Nanobody design against a Thermicanus DUF1462 family protein

The surface covered by the starting nanobody combined a hydrophobic patch on the target's strands, the side of a helix and an acidic loop. The target was a DUF1462 family protein from Thermicanus, possibly a single domain of it. All structures, and all gains or losses described here, were computed rather than measured.

Target sequence: MKPLEIIVIGSENYCATCIGAPSSRETASWLQSALSRRYDPSQFFVRYIDMDSVSGEEGISFLKDIEGDPFYPVIVIGGRVVSEGPPSLKGLYQELEQVGLKAKQKTSLAGG

Starting nanobody: QVQLQESGGGLVAAGGSLRLSCAASGNTSYINRMGWYRQAPGKERELVASITRFGRTKYADSVKGRFTISRDNAKNTVYLAMASLKPEDTAVYYCAARTLTLDIDSGLTFISTEYWGQGTQVTVSS

A model of the two together, with the target as the first chain:
């Protein structure tokens, strides 16, 4: 079984007016750590993609599809865009669990 | 596939208001952006307003301050509130939805499809 790829798409052109906001690369690092607290790391893998480093046609296709106005970071799960801009962990948990990720179990006293 | 159903068009006097609705059905989980375009006779279709599934909006300069796009995520429906209408706003208004998927197996290829409604006539009399 392959771990789920969680793709974080960003650009060197950070939010030009956002002082103190994390970069998209920093967000990807932070997400790997944050999600590992809720989900076993064997289930997922965060991959950062810098759109400024993607060669021509692929980058042009992305910009065309979002009408040349991305609000980074853009997060893709299961081929589907699930977030743009600073992510919400709650929203991401919902998306990840819809595609089958299981949160770490808490010890229960059941029996029962 | 995605199907779009528009409603709310009609005839209104200049200075008046209308509210357009567009409901999406079918495979809506891949819709990244919905919006409204308009086409007057003899003119090219132009963007009026769009909204992403996350609420970020974009407007044509000619409608800023008069039109507001909004969405109801639970109903997969977008609305265009049109105020201070002018005769030059007369057009057929089309709802559009754009799906977006990423195919990482083919080298980070984005696959996009546009879906269009049938259009609704808005006529602003002077």
């Amino acid at each position: 079984m392959k771990p789920l790829e969680i793709i974080v798409i960003g650009s060197e052109n950070y939010c030009a007016t956002c002082i103190g906001a994390p970069s998209s690369r920093e967000t990807a690092s932070w997400l790997q750590s944050a999600l590992s607290r809720r989900y076993d790391p064997s289930q997922f893998f965060v991959r950062y993609i810098d759109m400024d480093s993607v060669s021509g046609e692929e980058g042009i296709s992305f910009l065309k599809d979002i009408e040349g106005d991305p609000f980074y970071p853009v997060i893709v799960i299961g081929g589907r865009v699930v977030s743009e801009g600073p992510p919400s962990l709650k929203g991401l948990y919902q998306e990840l669990e819809q595609v089958g990720l299981k949160a770490k179990q808490k010890t229960s006293l059941a029996g029962g | 596939q995605v199907q779009l159903q528009e409603s709310g068009g009609g005839l209104v006097a200049a200075g008046g208001s209308l509210r357009l609705s567009c409901a999406a059905s079918g495979n809506t989980s891949y819709i990244n952006r919905m919006g409204w375009y308009r086409q007057a006779p003899g003119k090219e279709r132009e963007l009026v307003a769009s909204i992403t599934r996350f609420g970020r909006t974009k407007y044509a300069d000619s409608v800023k301050g008069r039109f507001t796009i909004s969405r109801d995520n639970a109903k997969n429906t977008v609305y265009l509130a049109m105020a201070s209408l002018k005769p030059e706003d007369t057009a057929v208004y089309y709802c559009a939805a754009r799906t977006l998927t990423l195919d990482i197996d083919s080298g980070l290829t984005f696959i996009s499809t546009e879906y269009w409604g049938q259009g609704t006539q808005v006529t602003v009399s002077s």

Numbering runs sequentially along each chain and follows no antibody scheme. At the start, the binder's CDR3 lay across target I7, I9, I49, F62 and V76. CDR1 and CDR2 met the strand from target R80 to E84, and binder arginines paired with target E67 and E84. Each candidate was made from the current lead, initially this starting design, and compared with it.

Candidate 1. The R56F/R98N variant's predicted engagement with the target faded sharply, leaving no reliable pose. In CDR2, binder R56 had formed a salt bridge with target E84, hydrogen-bonded to the D69 backbone and rested on F71. In CDR3, binder R98 had paired with target E67 and touched D65. Removing two positive charges from an acidic surface may have been too costly.

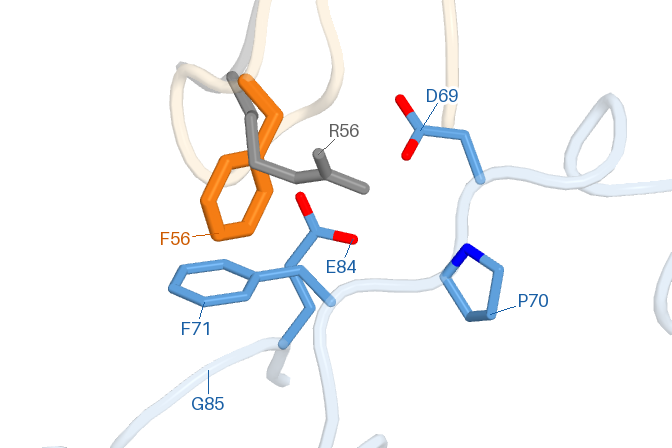
R56F overlaid on the lead's pose near target D69, F71 and E84, with the old side chain gray, the new one orange and target residues blue. Each close-up shows one of several predicted models, with close polar atoms joined by dashes; the text goes by what most predictions agree on, which may be fewer bonds.

Candidate 2. R33P/L100V was expected to weaken binding greatly, and the complex could not be modelled with confidence. Binder R33 in CDR1 had bridged to target E67, while L100 in CDR3 lay against target D65 and V81. Proline carries no charge and restricts the backbone, and valine has less reach than leucine. Either could have mattered.

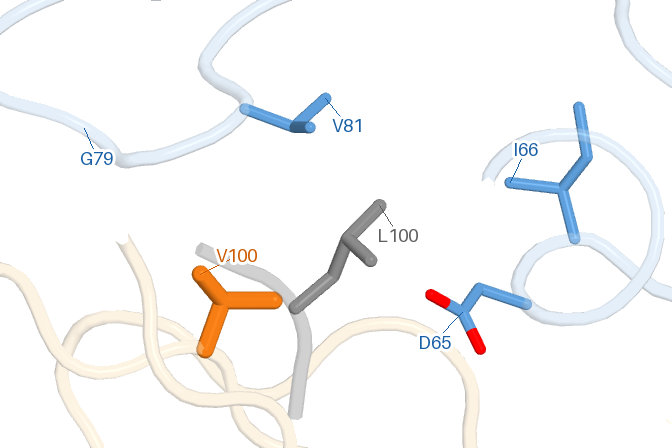
L100V overlaid on the lead's pose near target D65 and V81.

Candidate 3. Against the target, the N32F/L100I variant performed far worse than the current lead in the prediction. Binder N32 in CDR1 had only grazed target I66 and V81, and a phenyl ring may not have fitted there. Isoleucine, like valine, branches close to the backbone, so binder position 100 possibly needed leucine's shape. With no dependable pose, neither idea could be checked.

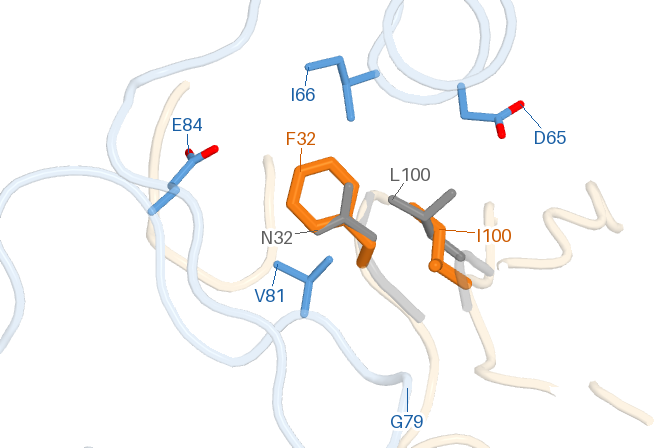
N32F/L100I overlaid on the lead's pose near target D65, I66 and V81.

Candidate 4. The K58Y/R98Y variant's modelled engagement dropped steeply, and its placement was uncertain. Binder K58 in CDR2 had hydrogen-bonded to the backbone of target E67, whose side chain paired with binder R98. Tyrosine can donate a hydrogen bond, but two bulky neutral rings were probably a poor exchange for flexible cations beside this acidic loop.

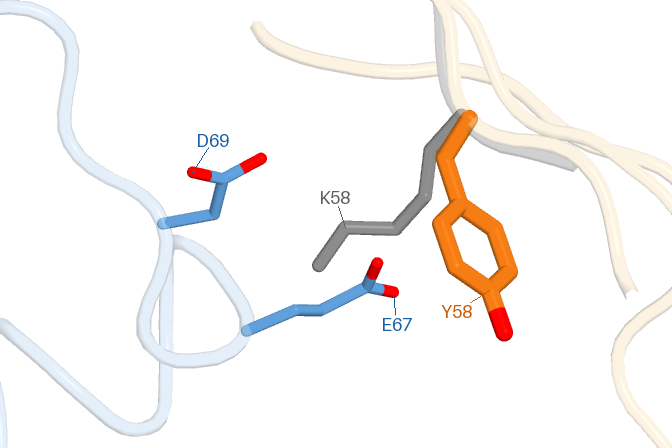
K58Y overlaid on the lead's pose near target E67 and D69.

Candidate 5. S29R/L102F was expected to weaken binding severely, and no trustworthy pose emerged. Binder S29 in CDR1 had brushed target R80, so arginine risked bringing like charges together. Binder L102 in CDR3 had nestled against target I7 and V76, with a backbone-to-backbone hydrogen bond to G79. A larger ring might have pushed those backbones apart.

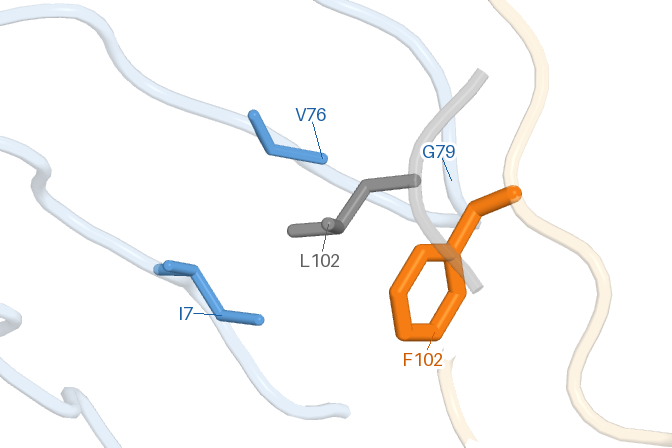
L102F overlaid on the lead's pose near target I7, V76 and G79.

Candidate 6. The R53E/L108K variant was predicted to perform far worse than the current lead and had no convincing position on the target. Binder R53 in CDR2 had sat near the like-charged target R80, which made glutamate look attractive, but it also hydrogen-bonded to the V81 backbone. In CDR3, lysine put a charge where binder L108 had covered the hydrophobic target I49. Those costs may have outweighed any relief from repulsion.

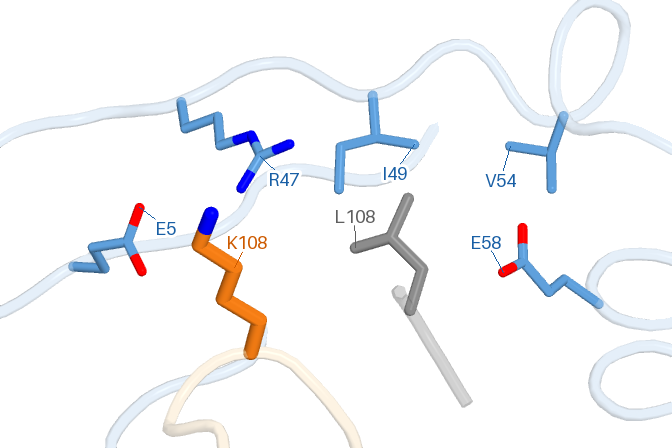
L108K overlaid on the lead's pose near target R47, I49 and V54.

Candidate 7. The R33E/S112H variant's computed engagement fell heavily, with no reliable complex. The charge reversal at binder position 33 replaced the salt bridge partner of target E67 with another acid, which likely repelled it. Histidine may also have been too large to preserve the hydrogen bond from binder S112 in CDR3 to target D65.

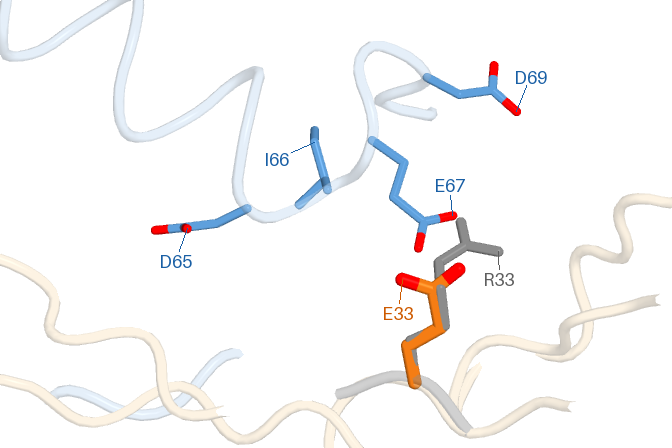
R33E overlaid on the lead's pose near target D65, E67 and D69.

Candidate 8. I104N/L108F was expected to weaken binding substantially, and the pose became uncertain. Both mutations lay in CDR3, where binder I104 had leaned on target E5 and binder L108 on target I49. Asparagine offered less nonpolar surface, while phenylalanine kept the hydrophobicity but changed the shape. The loop may have depended on closely fitting aliphatic side chains.

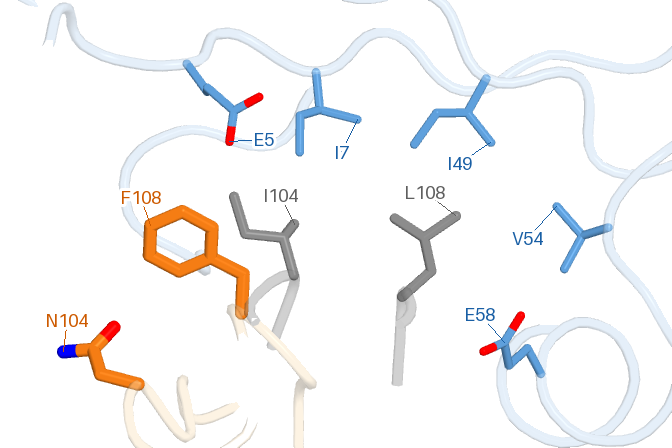
I104N/L108F overlaid on the lead's pose near target E5, I7 and I49.

Candidate 9. Against the target, the Y30F/R56K variant was modelled as worse than the current lead, again without a dependable pose. Binder Y30 in CDR1 had lain against target R80, and phenylalanine retained the ring for such a contact. Lysine kept the charge of binder R56 but might not have reached both target E84 and the D69 backbone. The old contacts did not establish the cause.

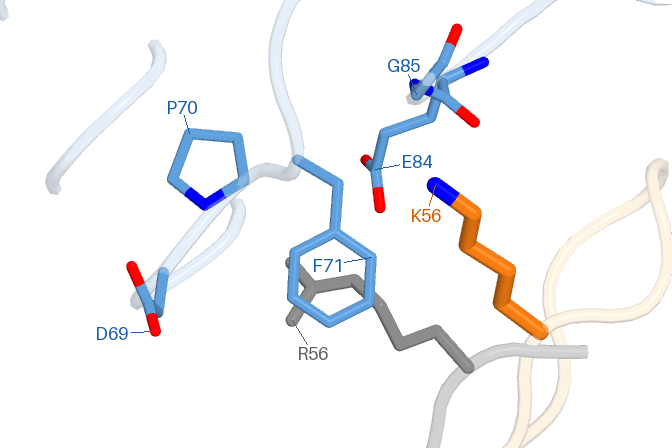
R56K near target D69, F71 and E84.

Candidate 10. The T52R/Y59F variant's predicted engagement intensified, and it became the current lead. Binder T52 in CDR2 had hydrogen-bonded to target E84. The longer, charged R52 formed a salt bridge with E84 and also reached the backbone of target D69. Binder position 59 made no lasting contact before or after, so R52 was the likelier contributor, although it was not tested alone. Elsewhere, binder R56 gave up target E84 and paired with D69, and binder L100 lost contact with target V81.

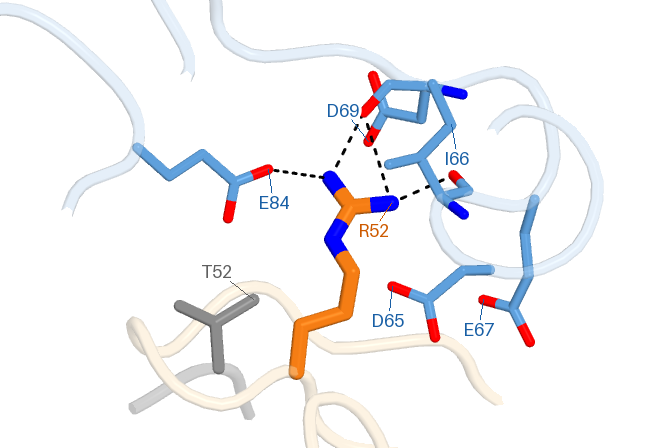
T52R near target E67, D69 and E84.

Candidate 11. R56H/R98K, made on the new lead, was expected to weaken binding greatly, and the binder could not be placed reliably. Histidine is shorter than arginine and mostly neutral, so it was unlikely to keep binder R56's salt bridge to target D69. Binder R98 no longer had a persistent target contact, and lysine preserved its charge. The contacts did not show which mutation was responsible.

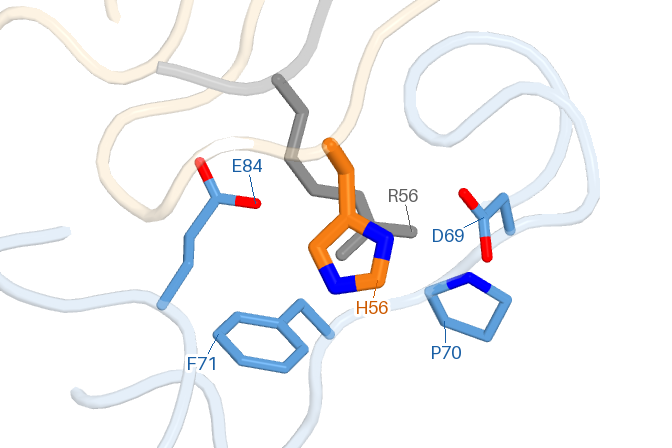
R56H near target D69, F71 and E84.

Candidate 12. The Y30L/F54H variant performed far worse than the current lead in the prediction, with no credible pose. Leucine removed the ring of binder Y30 from target R80. Binder F54 in CDR2 had stretched along target V81, V82, S83 and E84, and a smaller, more polar histidine probably covered that strand less well.

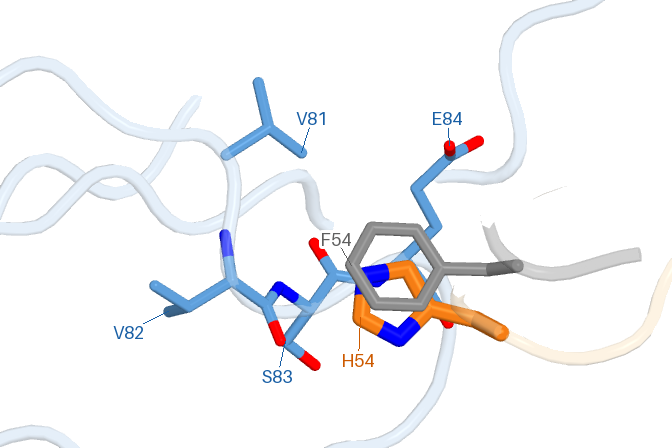
F54H near target V81, V82, S83 and E84.

Candidate 13. The S29G/I104W variant's modelled engagement declined sharply, leaving its position unresolved. Binder S29 now rested on target R80, and glycine removed that side chain while making CDR1 more flexible. Binder I104 only skimmed target E5, but a light contact did not necessarily mean there was room for tryptophan.

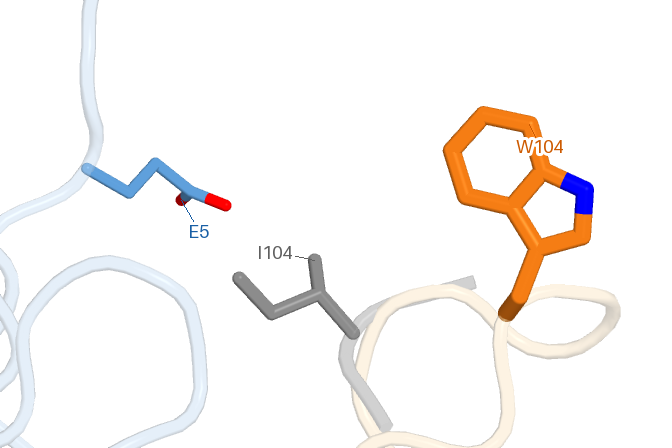
I104W overlaid on the lead's pose near target E5.

Candidate 14. S50T/F54L was expected to weaken binding severely and gave no reliable complex. Binder S50 in CDR2 had no stable target contact, so any effect of threonine was probably indirect. Leucine kept binder position 54 hydrophobic but lacked a flat ring. Together with candidate 12, this suggested that the target strand from V81 to E84 suited phenylalanine in particular.

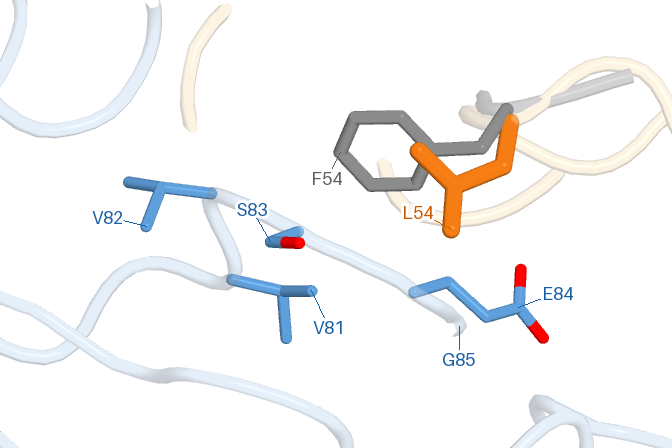
F54L overlaid on the lead's pose near target V81 through G85.

Candidate 15. Against the target, the R56F/K58Y variant was predicted to fare far worse than the current lead, with an uncertain pose. Phenylalanine could in principle have kept binder R56's contact with target F71, but not its salt bridge to D69. Binder K58 had no regular partner in this lead. Two large neutral rings may have fitted poorly beside the acidic loop.

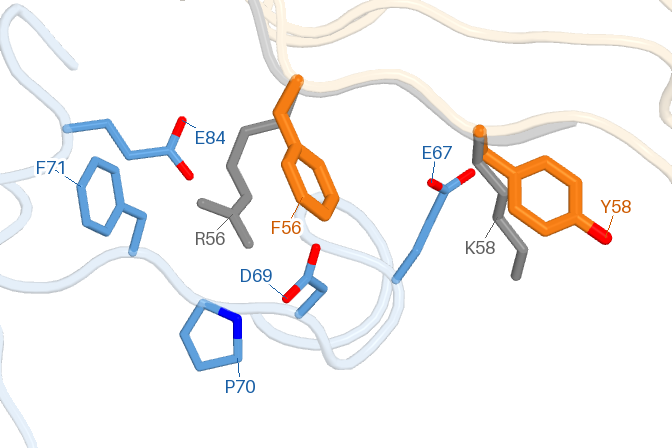
R56F/K58Y overlaid on the lead's pose near target E67, D69 and F71.

Candidate 16. The S50E/R56Y variant's computed engagement fell steeply, and no convincing pose remained. Tyrosine replaced binder R56 with another large ring unable to form a salt bridge with target D69. Binder S50 had no steady contact to lose, but glutamate added negative charge to a CDR2 that faced target acids, which may have been unfavorable.

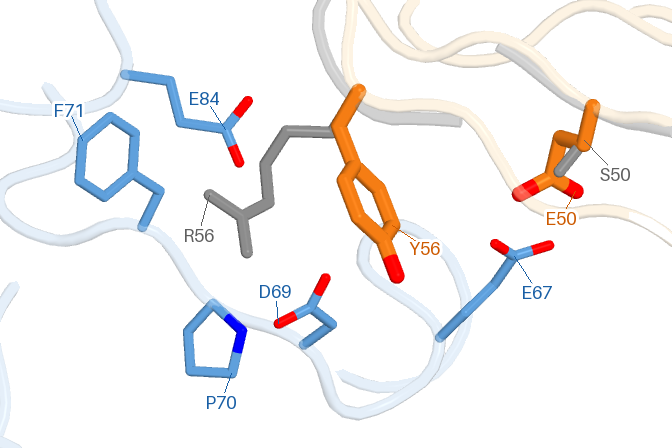
S50E/R56Y overlaid on the lead's pose near target E67, D69 and E84.

Candidate 17. S29I/N32D was expected to weaken binding greatly, and the complex was poorly defined. In CDR1, binder S29 had touched target R80 and binder N32 had touched target V81. Isoleucine may have crowded the first contact, while aspartate introduced a charge next to a hydrophobic residue.

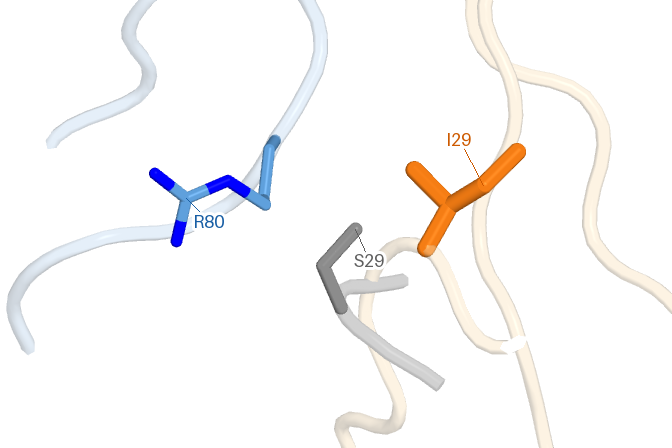
S29I overlaid on the lead's pose near target R80.

Candidate 18. The Y30F/R56H variant was predicted to perform far better than the current lead and replaced it. Binder F30 stayed against target R80, while H56 lay on target I66 instead of D69 and F71. The pose shifted: binder N32 and R33 both met target F62, N32 gained a hydrogen bond to target E84, and binder R52 released the D69 backbone. Each mutation had appeared in a losing pair, Y30F in candidate 9 and R56H in candidate 11. The gain therefore seemed to depend on context and on the new pose, and could not be assigned to either alone.

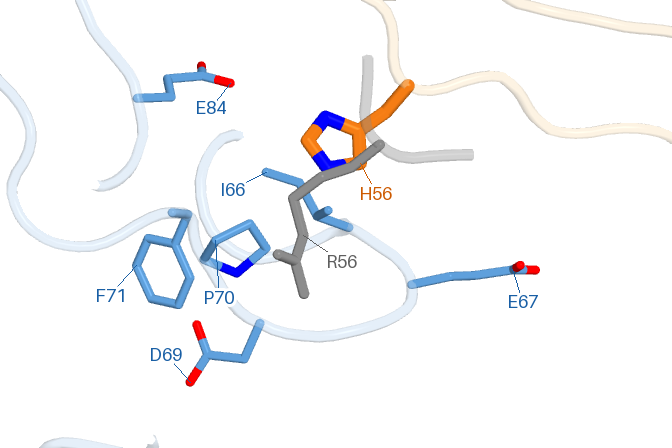
R56H near target I66, D69 and F71.

Candidate 18 was the best design overall, carrying Y30F/T52R/R56H/Y59F. Its predicted binding was far better than that of the start, although the modelled interface was only moderately confident.

Final nanobody: QVQLQESGGGLVAAGGSLRLSCAASGNTSFINRMGWYRQAPGKERELVASIRRFGHTKFADSVKGRFTISRDNAKNTVYLAMASLKPEDTAVYYCAARTLTLDIDSGLTFISTEYWGQGTQVTVSS

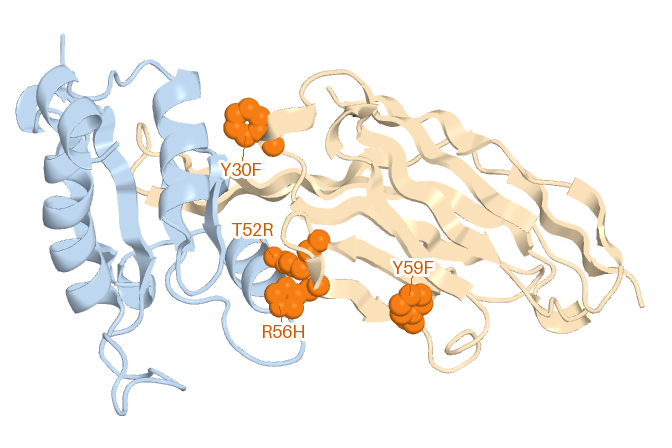
The final complex, with the target pale blue, the binder pale orange and side chains that differ from the start as orange spheres.

The predictions favored a hydrophobic CDR3 over the target's strands and helix. Binder L102 covered target I7 and V76, I104 met I7, and L108 met I49. Binder L100 lay on target F62, L63 and V81, and F110 reached target I9, M51, V54, I60 and L63. Backbone hydrogen bonds to target G79 and S55 anchored this loop. Aromatic rings suited binder position 30, against target R80, and position 54, along target V81 to E84.

Around that core, the predictions favored positive side chains facing target acids: binder R52 with E84, R33 and K58 with D65, and R53 with E95. The compact binder H56 suited target I66 in the shifted pose. They disfavored pairs that put acids into CDR1 or CDR2, large rings at binder position 56, replacements for F54, or changes to the aliphatic residues of CDR3. Because every mutation was tested with a partner, these preferences remained inferences about individual positions.